# Mutations in an antibody Fv directed at a transglycosylase

The target is a transglycosylase from Lactobacillaceae, possibly a single domain of it.

Target sequence: MSKFKIKIATLLLLFGFSFGTLTDVTANLMPETTTTAQASSKVSKSQAKKIAEINKNLSKKQKAAKKWIAKRESGYNYSARNGRCYGRYQLLKSYLHGDYSPANQERVANNYVSGRYGTWTKAKRFWQSHHWY

Starting Fv, numbered sequentially along each chain: VH: DVQLQESGPSLVKPSQTLSLTCSVTGDINENFVVSWIRKFPGNRLEYMGYVRHDGKTYYNPSLKSRISITRDTSKNQYYLDLNSVTTEDTATYYCANSAGEYWGQGTLVTVSA VL: DIVLTQSPATLSVTPGNSVSLSCRASQSIDDDLHWYQQKSHESPRLLIKYANEPLSGIPSRFSGSGSGTDFTLSINSVETEDFGMYFCQQIDSRLRTFGGGTKLEIK

Folding the sequences together gives this model.
């Protein structure tokens, strides 16, 4: 629950505007139920290609910071559940708007960090001081 | 304009619990995170863990069965309990903010029979 | 655990001369390295954060460099108040670790 207040306040402002620009999501994209590690190992070739495109404009340093946060938030697991938070970056479920796919998680995480911190490197430094982002 | 100060006993007997308080004054908010660090004789520093304002903690795995870090947000006080101490727990104990910008003065705790 | 190895253990210098202190990490930690100074009977003082970012109020003779595994703290024209212990700390892992320290002493 420790992330709840700040993620809601910040991301609601940003996601209110970007909600209509998110690409299509399928209501039937449900995470695999059992093991978190198994779910993260099952990223399809189609999803991997989308993820690469979504992250293409991040510098090597920004990609490293993004991965750093993913490790601490979920152990890289796209199906991690923690209360109202979901997935690799532990975003509020409402921010995903019913699309739990790895690609959408990557896109929404980029938008969240851009809006709140500007860069993934700044988000990482915030995490290092506060132990959440 | 933030100040931290450790308090507690300077002498603890083996097998007892070492209990310390960190009192924080100044302009802090609910995002303030307190870490405990100790310095052994011989200048070795060891990170012990932290507590967030919401009570969530992290502990050094080497201490995990013996350590508890808690807080009272109404008093701006943060607590370290270390159970079952031995003479090897003799050290100067510090509290600090997790960014490392503000440190208490440190308190020497000797574990001796 | 990420091990930080500081060298030399002791560095003797005449005031006015310049020195470099080394910190080596057992694995890459990008720029997640802080430098602290600790004088006798004082608490640690954060000098340099993120390898090369001095805190406000730190004398300009202090600078940091490096990334990955090899890091350096440089002190140009050492002053008498600079003598004491210097520690590096990594903040890449959740378990933060410190180097063993370098004692800077008068020659």
């Amino acid at each position: 629950m420790s992330k709840f207040k700040i993620k809601i306040a910040t991301l609601l402002l940003l996601f209110g505007f970007s909600f209509g620009t998110l690409t299509d999501v399928t209501a039937n994209l449900m995470p695999e139920t059992t093991t978190t590690a198994q779910a993260s190992s099952k990223v399809s070739k189609s999803q991997a290609k989308k993820i690469a495109e979504i992250n293409k404009n991040l510098s090597k340093k920004q990609k490293a910071a993004k991965k750093w946060i993913a490790k601490r938030e979920s152990g890289y697991n796209y199906s991690a559940r923690n209360g109202r938070c979901y997935g690799r970056y532990q975003l509020l479920k409402s921010y995903l708007h019913g699309d739990y796919s790895p690609a959408n998680q990557e896109r929404v995480a980029n938008n969240y960090v851009s809006g709140r911190y500007g860069t993934w490197t700044k988000a990482k430094r915030f995490w290092q001081s506060h132990h959440w982002y | 304009d933030v100040q931290l100060q450790e308090s507690g006993p300077s002498l603890v007997k083996p097998s007892q619990t070492l209990s310390l308080t960190c009192s924080v004054t100044g302009d802090i908010n609910e995002n303030f995170v307190v870490s405990w660090i100790r310095k052994f004789p011989g200048n070795r520093l060891e990170y012990m863990g932290y507590v967030r304002h919401d009570g969530k903690t992290y502990y050094n795995p080497s201490l995990k069965s013996r350590i508890s870090i808690t807080r009272d947000t109404s008093k701006n006080q943060y607590y370290l309990d270390l159970n079952s101490v031995t003479t090897e727990d003799t050290a100067t104990y510090y509290c600090a903010n997790s960014a490392g910008e503000y440190w208490g003065q440190g308190t020497l705790v000797t574990v001796s029979a | 655990d990420i091990v930080l190895t500081q060298s030399p253990a002791t560095l003797s210098v005449t005031p006015g001369n310049s020195v470099s202190l080394s910190c080596r990490a057992s694995q890459s930690i990008d720029d997640d390295l802080h430098w602290y100074q600790q004088k006798s009977h004082e608490s640690p003082r954060l000098l340099i954060k993120y390898a090369n970012e001095p805190l406000s109020g730190i004398p300009s003779r202090f600078s940091g460099s490096g990334s990955g595994t090899d890091f350096t703290l440089s002190i140009n024209s050492v002053e008498t108040e600079d003598f004491g212990m210097y520690f590096c700390q990594q903040i890449d892992s959740r378990l933060r670790t410190f180097g063993g320290g370098t004692k800077l002493e008068i020659k």

All structures and changes in binding described here are computed predictions, not measurements.

## Light-chain Tyr50→Leu

In the starting design, the first incumbent, light-chain Tyr50 of CDR-L2 lies against target Arg125 and hydrogen-bonds to target Gln128. Its mutation to leucine is predicted to be strongly unfavorable for binding. No reliable binding mode emerges, and the incumbent stays. Leucine is hydrophobic but has neither a flat ring to lay against arginine nor a hydroxyl for glutamine, which may account for the loss.

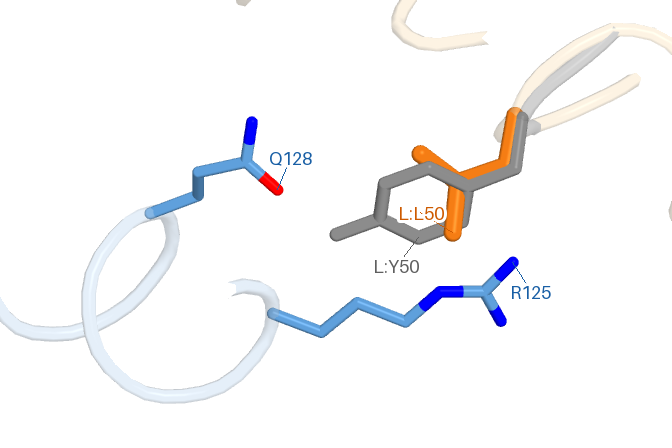
Light-chain Tyr50→Leu, with the old side chain in gray, the new one in orange, and target Arg125 and Gln128 in blue. In every panel, a dashed line is a polar contact in that particular model; the text counts only contacts that most of the models share.

## Heavy-chain Thr57→Lys

This design places lysine at heavy-chain Thr57, a CDR-H2 residue with no persistent target contact. The binder's predicted hold is neither tighter nor looser, and the mutation is not kept. Although the pose moves, lysine also finds no lasting partner, so the added charge probably matters little here.

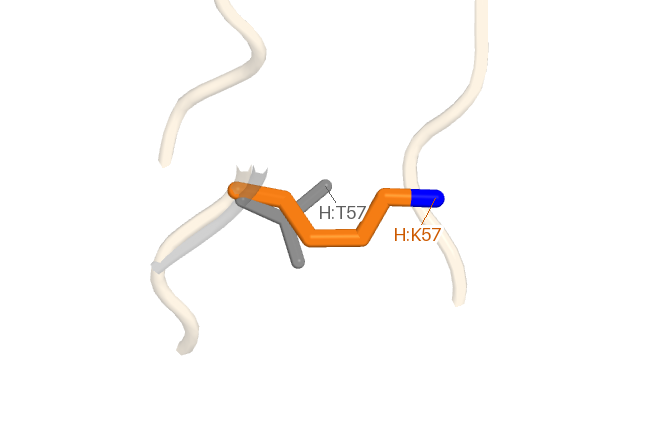
Heavy-chain Thr57→Lys, with no target residue near enough to be drawn.

## Heavy-chain Lys56→Ile + light-chain Tyr50→Asn

Isoleucine replaces heavy-chain Lys56 of CDR-H2, which has no stable contact, while asparagine replaces light-chain Tyr50, the partner of target Arg125 and Gln128. The modelled interaction suffers, and both mutations are dropped. The variant cannot be placed on the target with confidence. Losing the aromatic ring would fit the leucine result, but the two mutations are not separated.

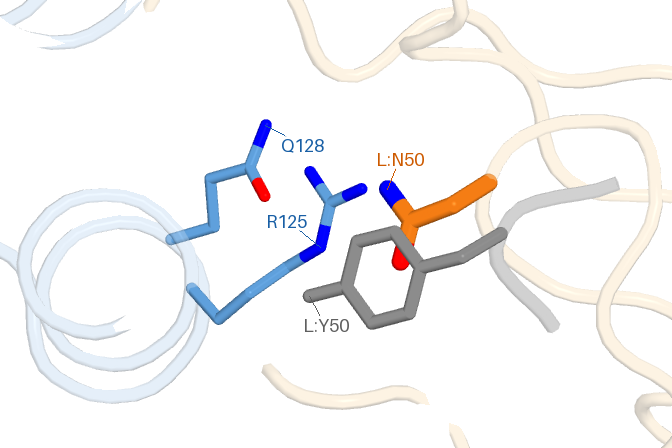
Light-chain Tyr50→Asn beside target Arg125 and Gln128.

## Heavy-chain Val33→Tyr + light-chain Asp92→Gly

Heavy-chain Val33 of CDR-H1 rests against target His130. Light-chain Asp92 of CDR-L3 hydrogen-bonds to target Trp68 and, through its backbone, to target Arg72. Mutating them to tyrosine and glycine, respectively, is highly unfavorable for predicted binding, and the incumbent stands. The complex has no well-defined arrangement. Tyrosine may crowd the target, and glycine removes a polar side chain while loosening the loop; either could be responsible.

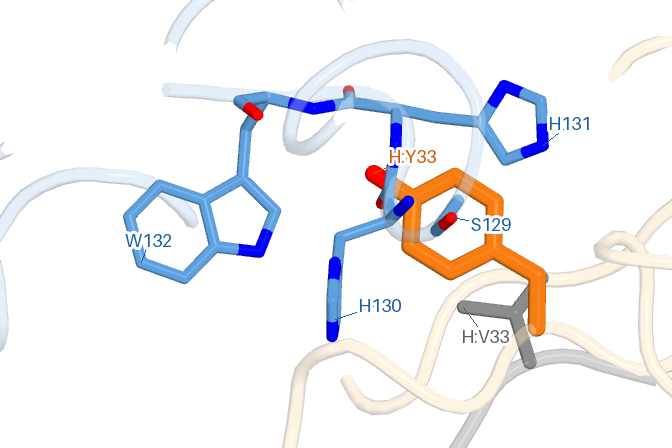
Heavy-chain Val33→Tyr with target Ser129, His130, His131 and Trp132.

## Heavy-chain Asn31→Lys

Heavy-chain Asn31, a CDR-H1 residue touching target His130, becomes lysine. The computed grip is about the same, so the incumbent is retained. In a shifted pose, lysine lies along target His130 and Trp132 but also approaches target Arg116. Extra packing and repulsion between positive charges may roughly cancel.

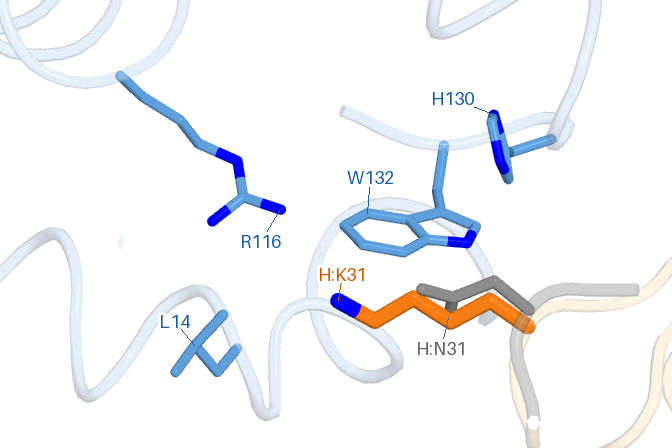
Heavy-chain Asn31→Lys among target Leu14, Arg116, His130 and Trp132.

## Heavy-chain Tyr50→Gln

Heavy-chain Tyr50 of CDR-H2 packs against target His131. With glutamine in its place, the predicted interaction suffers greatly, and tyrosine stays. No dependable pose is found. A flexible amide is probably a poor substitute for the broad, rigid surface that tyrosine offers the histidine ring.

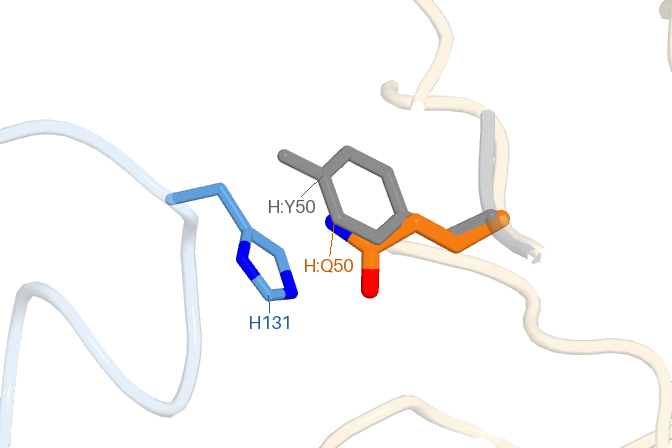
Heavy-chain Tyr50→Gln next to target His131.

## Heavy-chain Ser98→Asp

Heavy-chain Ser98 of CDR-H3 only grazes target Ser129 and His131. Mutation to aspartate is computed to be unfavorable for binding and is discarded. The variant's placement is uncertain. A larger, charged group may be hard to accommodate where it would shed water without gaining a clear countercharge.

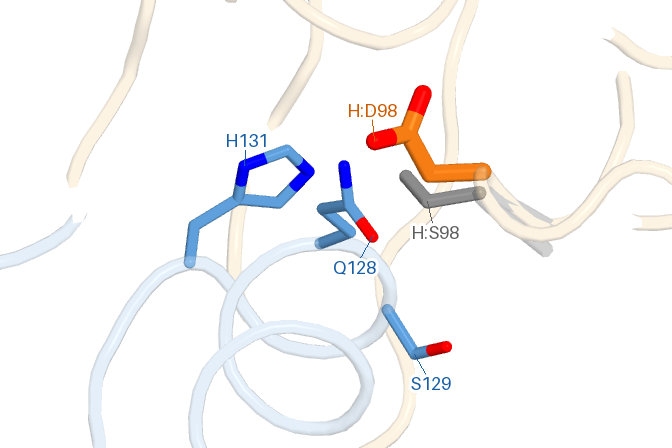
Heavy-chain Ser98→Asp with target Gln128, Ser129 and His131.

## Light-chain Arg96→Tyr

Light-chain Arg96 of CDR-L3, which hydrogen-bonds to the backbone of target Gln128, becomes tyrosine. The predicted hold is tighter, and this design becomes the incumbent. The pose adjusts, with tyrosine preserving the hydrogen bond and also packing against target His131. The gain plausibly comes from that aromatic contact, perhaps helped by removing a positive charge near a basic target surface.

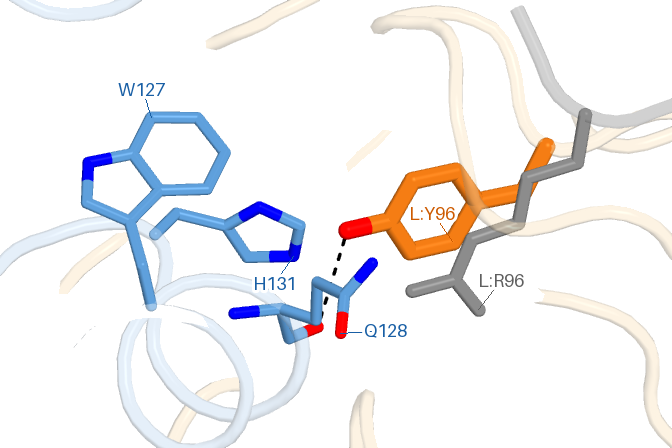
Light-chain Arg96→Tyr with target Trp127, Gln128 and His131.

## Light-chain Arg94→Asp

Light-chain Arg94, also in CDR-L3, brushes target Arg72. When it becomes aspartate, the modelled interaction benefits, and the mutation joins light-chain Tyr96 in the incumbent. Aspartate forms salt bridges with Lys71 and Arg72 on a target helix, so the charge reversal probably turns repulsion into attraction.

The binder also repositions. Heavy-chain Arg52 gains a salt bridge to target Glu73, heavy-chain Lys56 hydrogen-bonds to that residue's backbone, and heavy-chain Ser98 meets target His130. In exchange, heavy-chain Val33 leaves target His130, light-chain Asp92 loses its side-chain bond to target Trp68, and light-chain Tyr96 parts from target His131.

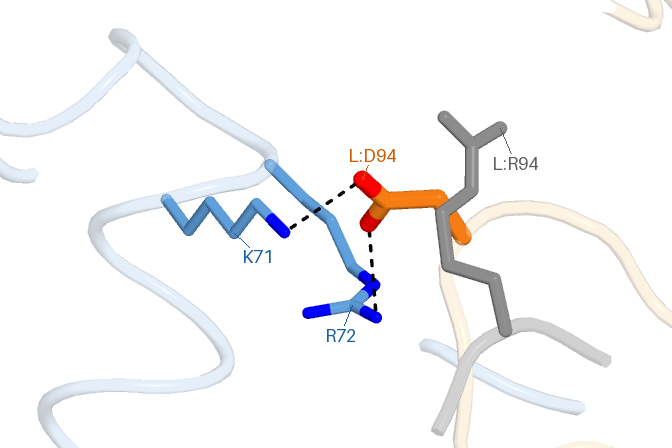
Light-chain Arg94→Asp facing target Lys71 and Arg72.

## Light-chain Ser93→Asn

The neighboring light-chain Ser93 makes only glancing contact with target Arg72. Its mutation to asparagine is neutral for predicted binding and is not carried forward. Asparagine is just as peripheral. As the pose shifts, light-chain Asp92 loses its links to target Arg72 and Lys124, and light-chain Asp94 its bridge to target Lys71. The contacts do not explain why these losses cost so little.

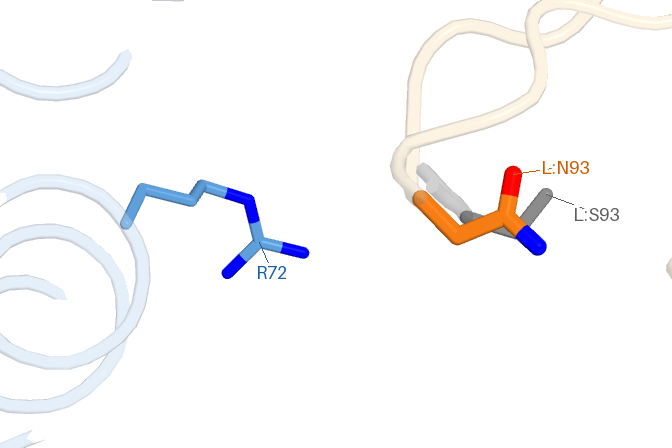
Light-chain Ser93→Asn near target Arg72.

## Heavy-chain Tyr50→His

Histidine replaces heavy-chain Tyr50, which still rests on target His131. The computed hold is much looser, leaving the incumbent in place. As with glutamine, no convincing complex forms. A smaller, more polar ring appears insufficient, suggesting that the size and hydrophobic face of tyrosine matter.

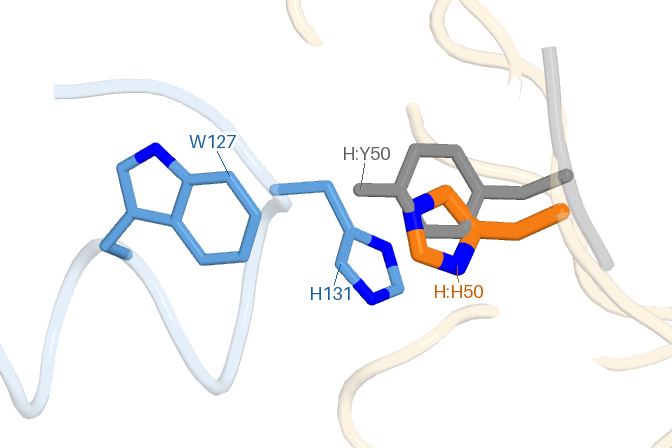
Heavy-chain Tyr50→His with target Trp127 and His131.

## Heavy-chain Glu30→Gln + heavy-chain Val33→Ala

In the incumbent's CDR-H1, heavy-chain Glu30 lies against target Phe17, and heavy-chain Val33 against target His131. With glutamine and alanine in their respective places, the predicted interaction suffers severely, and neither is kept. Glutamine only skims target Lys3 and Lys7, and alanine scarcely reaches target His130 and His131.

In the altered pose, heavy-chain Arg52 and light-chain Tyr96 gain packing on target His131, but heavy-chain Arg52 and Lys56 both release target Glu73. That loss and the reduced packing at position 33 may explain the result, though neither mutation is isolated.

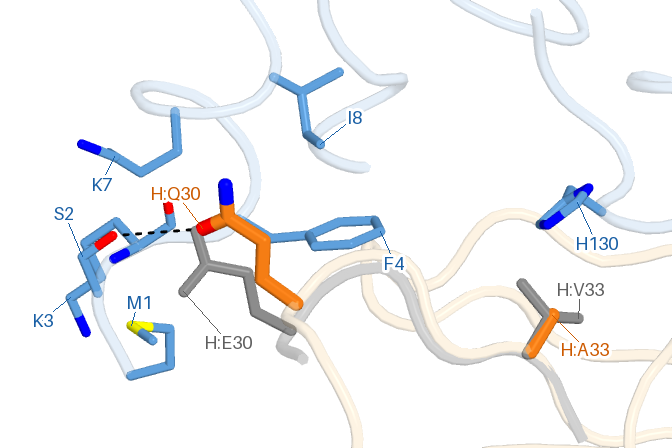
Heavy-chain Glu30→Gln + Val33→Ala with target residues including Lys3, Lys7 and His130.

## Heavy-chain Glu30→Asp

Here heavy-chain Glu30, in contact with target Phe17, is shortened to aspartate. The mutation is predicted to be neutral for binding, and the incumbent remains. The pose moves and aspartate has no regular partner, which suggests that the phenylalanine contact contributes little.

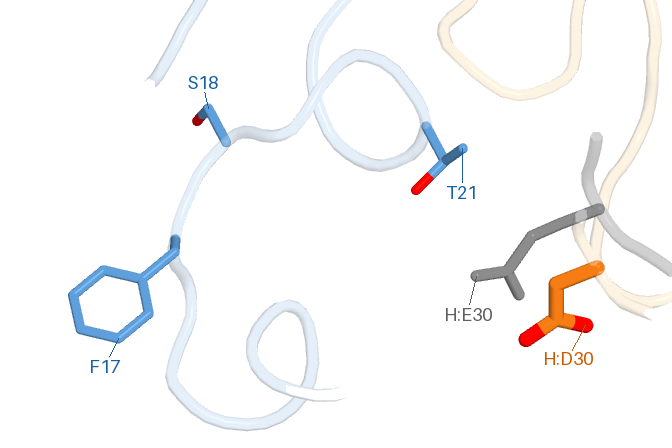
Heavy-chain Glu30→Asp with target Phe17, Ser18 and Thr21.

## Light-chain Asp92→Glu

Light-chain Asp92 now hydrogen-bonds through its backbone to target Trp68 and Arg72 and forms a salt bridge with target Lys124. Lengthening it to glutamate tightens the predicted hold, giving a new incumbent. The pose shifts but the partners are identical, so the contacts alone do not explain the gain. The extra methylene may let the carboxylate reach the lysine with less strain.

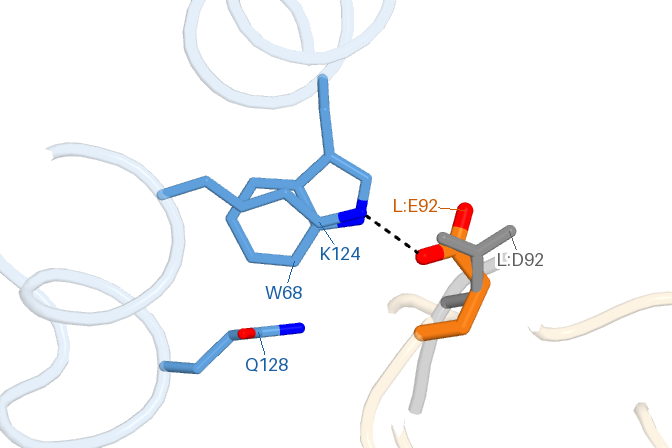
Light-chain Asp92→Glu with target Trp68, Lys124 and Gln128.

## Heavy-chain Val33→Pro

Heavy-chain Val33, packed against target His131, becomes proline. The computed interaction suffers, and valine is retained. Proline touches target His130 and His131, and heavy-chain Arg52 also settles against the latter. However, heavy-chain Asn31 loses its backbone hydrogen bond to target Trp132, and heavy-chain Arg52 and Lys56 again lose target Glu73. The branched shape of valine may support a pose that permits these polar contacts.

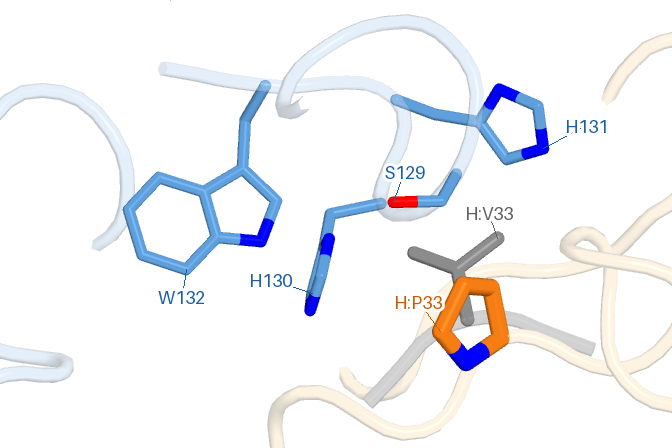
Heavy-chain Val33→Pro with target Ser129, His130, His131 and Trp132.

## Heavy-chain His53→Phe

Heavy-chain His53 of CDR-H2 sits against target Leu13 and Leu14. Mutation to phenylalanine is neutral for modelled binding and is not adopted. In the new pose the ring lies on target Trp132 instead, apparently trading one nonpolar contact for another of similar value.

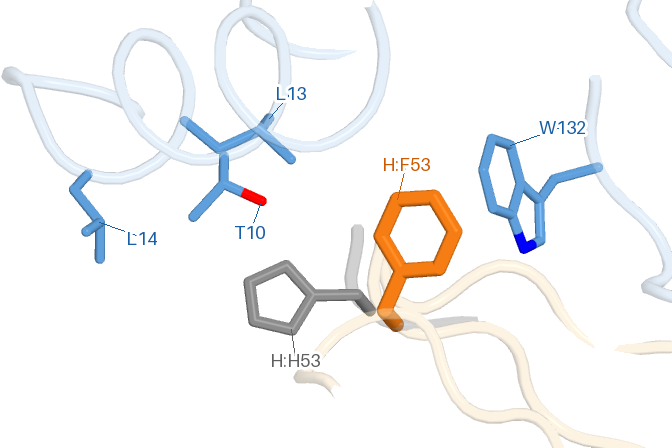
Heavy-chain His53→Phe with target Thr10, Leu13, Leu14 and Trp132.

## Heavy-chain Asn31→Lys + heavy-chain Lys56→Arg

Heavy-chain Asn31 packs against target Thr10, Leu13 and Trp132, hydrogen-bonding to the threonine and, through its backbone, to the tryptophan. Heavy-chain Lys56 touches target Asn82 and hydrogen-bonds to target Gln90 and the backbone of target Glu73. With lysine at 31 and arginine at 56, the predicted hold is tighter, and this design becomes the incumbent.

After a shift in pose, the new lysine retains only the contacts with target Trp132. Arginine gives up target Asn82 and Gln90 but adds a salt bridge to target Glu73 while keeping the bond to its backbone, a dual role that suits the broad guanidinium group. Arginine is a plausible source of the gain, but Asn31→Lys appears alone only in an earlier background, so the credit cannot be assigned.

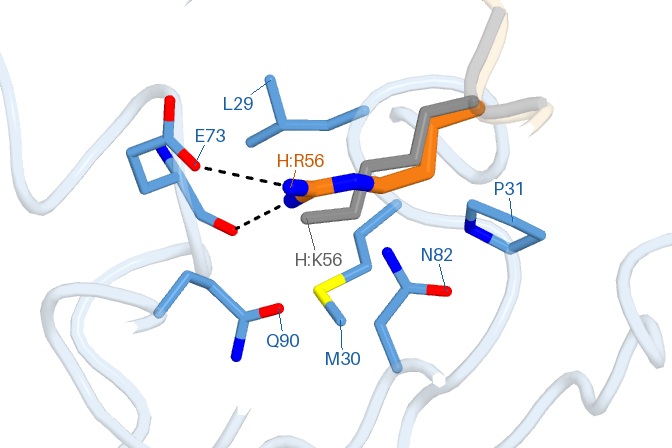
Heavy-chain Lys56→Arg with target residues including Glu73, Asn82 and Gln90.

## The final design and what the predictions favor

The best design combines heavy-chain Asn31→Lys + Lys56→Arg with light-chain Asp92→Glu + Arg94→Asp + Arg96→Tyr. It is predicted to bind far better than the starting Fv, with a confidently modelled interface.

Final sequence: VH: DVQLQESGPSLVKPSQTLSLTCSVTGDINEKFVVSWIRKFPGNRLEYMGYVRHDGRTYYNPSLKSRISITRDTSKNQYYLDLNSVTTEDTATYYCANSAGEYWGQGTLVTVSA VL: DIVLTQSPATLSVTPGNSVSLSCRASQSIDDDLHWYQQKSHESPRLLIKYANEPLSGIPSRFSGSGSGTDFTLSINSVETEDFGMYFCQQIESDLYTFGGGTKLEIK

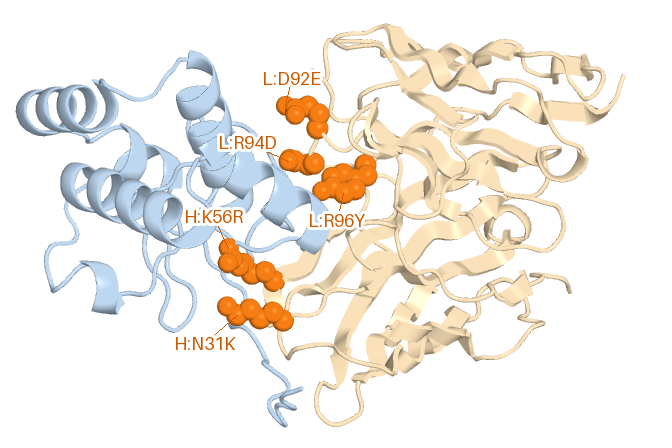
The final complex, with the target in pale blue, the binder in pale orange, and side chains that differ from the start as orange spheres.

The predictions favor acidic light-chain residues opposite the target's basic helices: Asp94 for target Lys71 and Arg72, Glu92 and Asp32 for target Lys124, and Asp31 and Glu53 for target Arg125. The heavy chain supplies the opposite charge, with Arg52 and Arg56 holding target Glu73. Of these, light-chain Asp31, Asp32 and Glu53 and heavy-chain Arg52 are never mutated, so their importance is inferred from contacts alone.

Along the target stretch from Arg125 to Trp132, the predictions favor tyrosines at light-chain 50 and 96 for combined packing and hydrogen bonding. They also favor a tyrosine at heavy-chain 50, a compact valine at heavy-chain 33 and a small, uncharged serine at heavy-chain 98, all gathered around target His131.

Heavy-chain 30, 31, 53 and 57 and light-chain 93 tolerate the single mutations tried, without predicted gain. The predictions argue against replacing Tyr50 in either chain, reshaping heavy-chain Val33, placing an acid at heavy-chain 98, or leaving a positive charge at light-chain 94.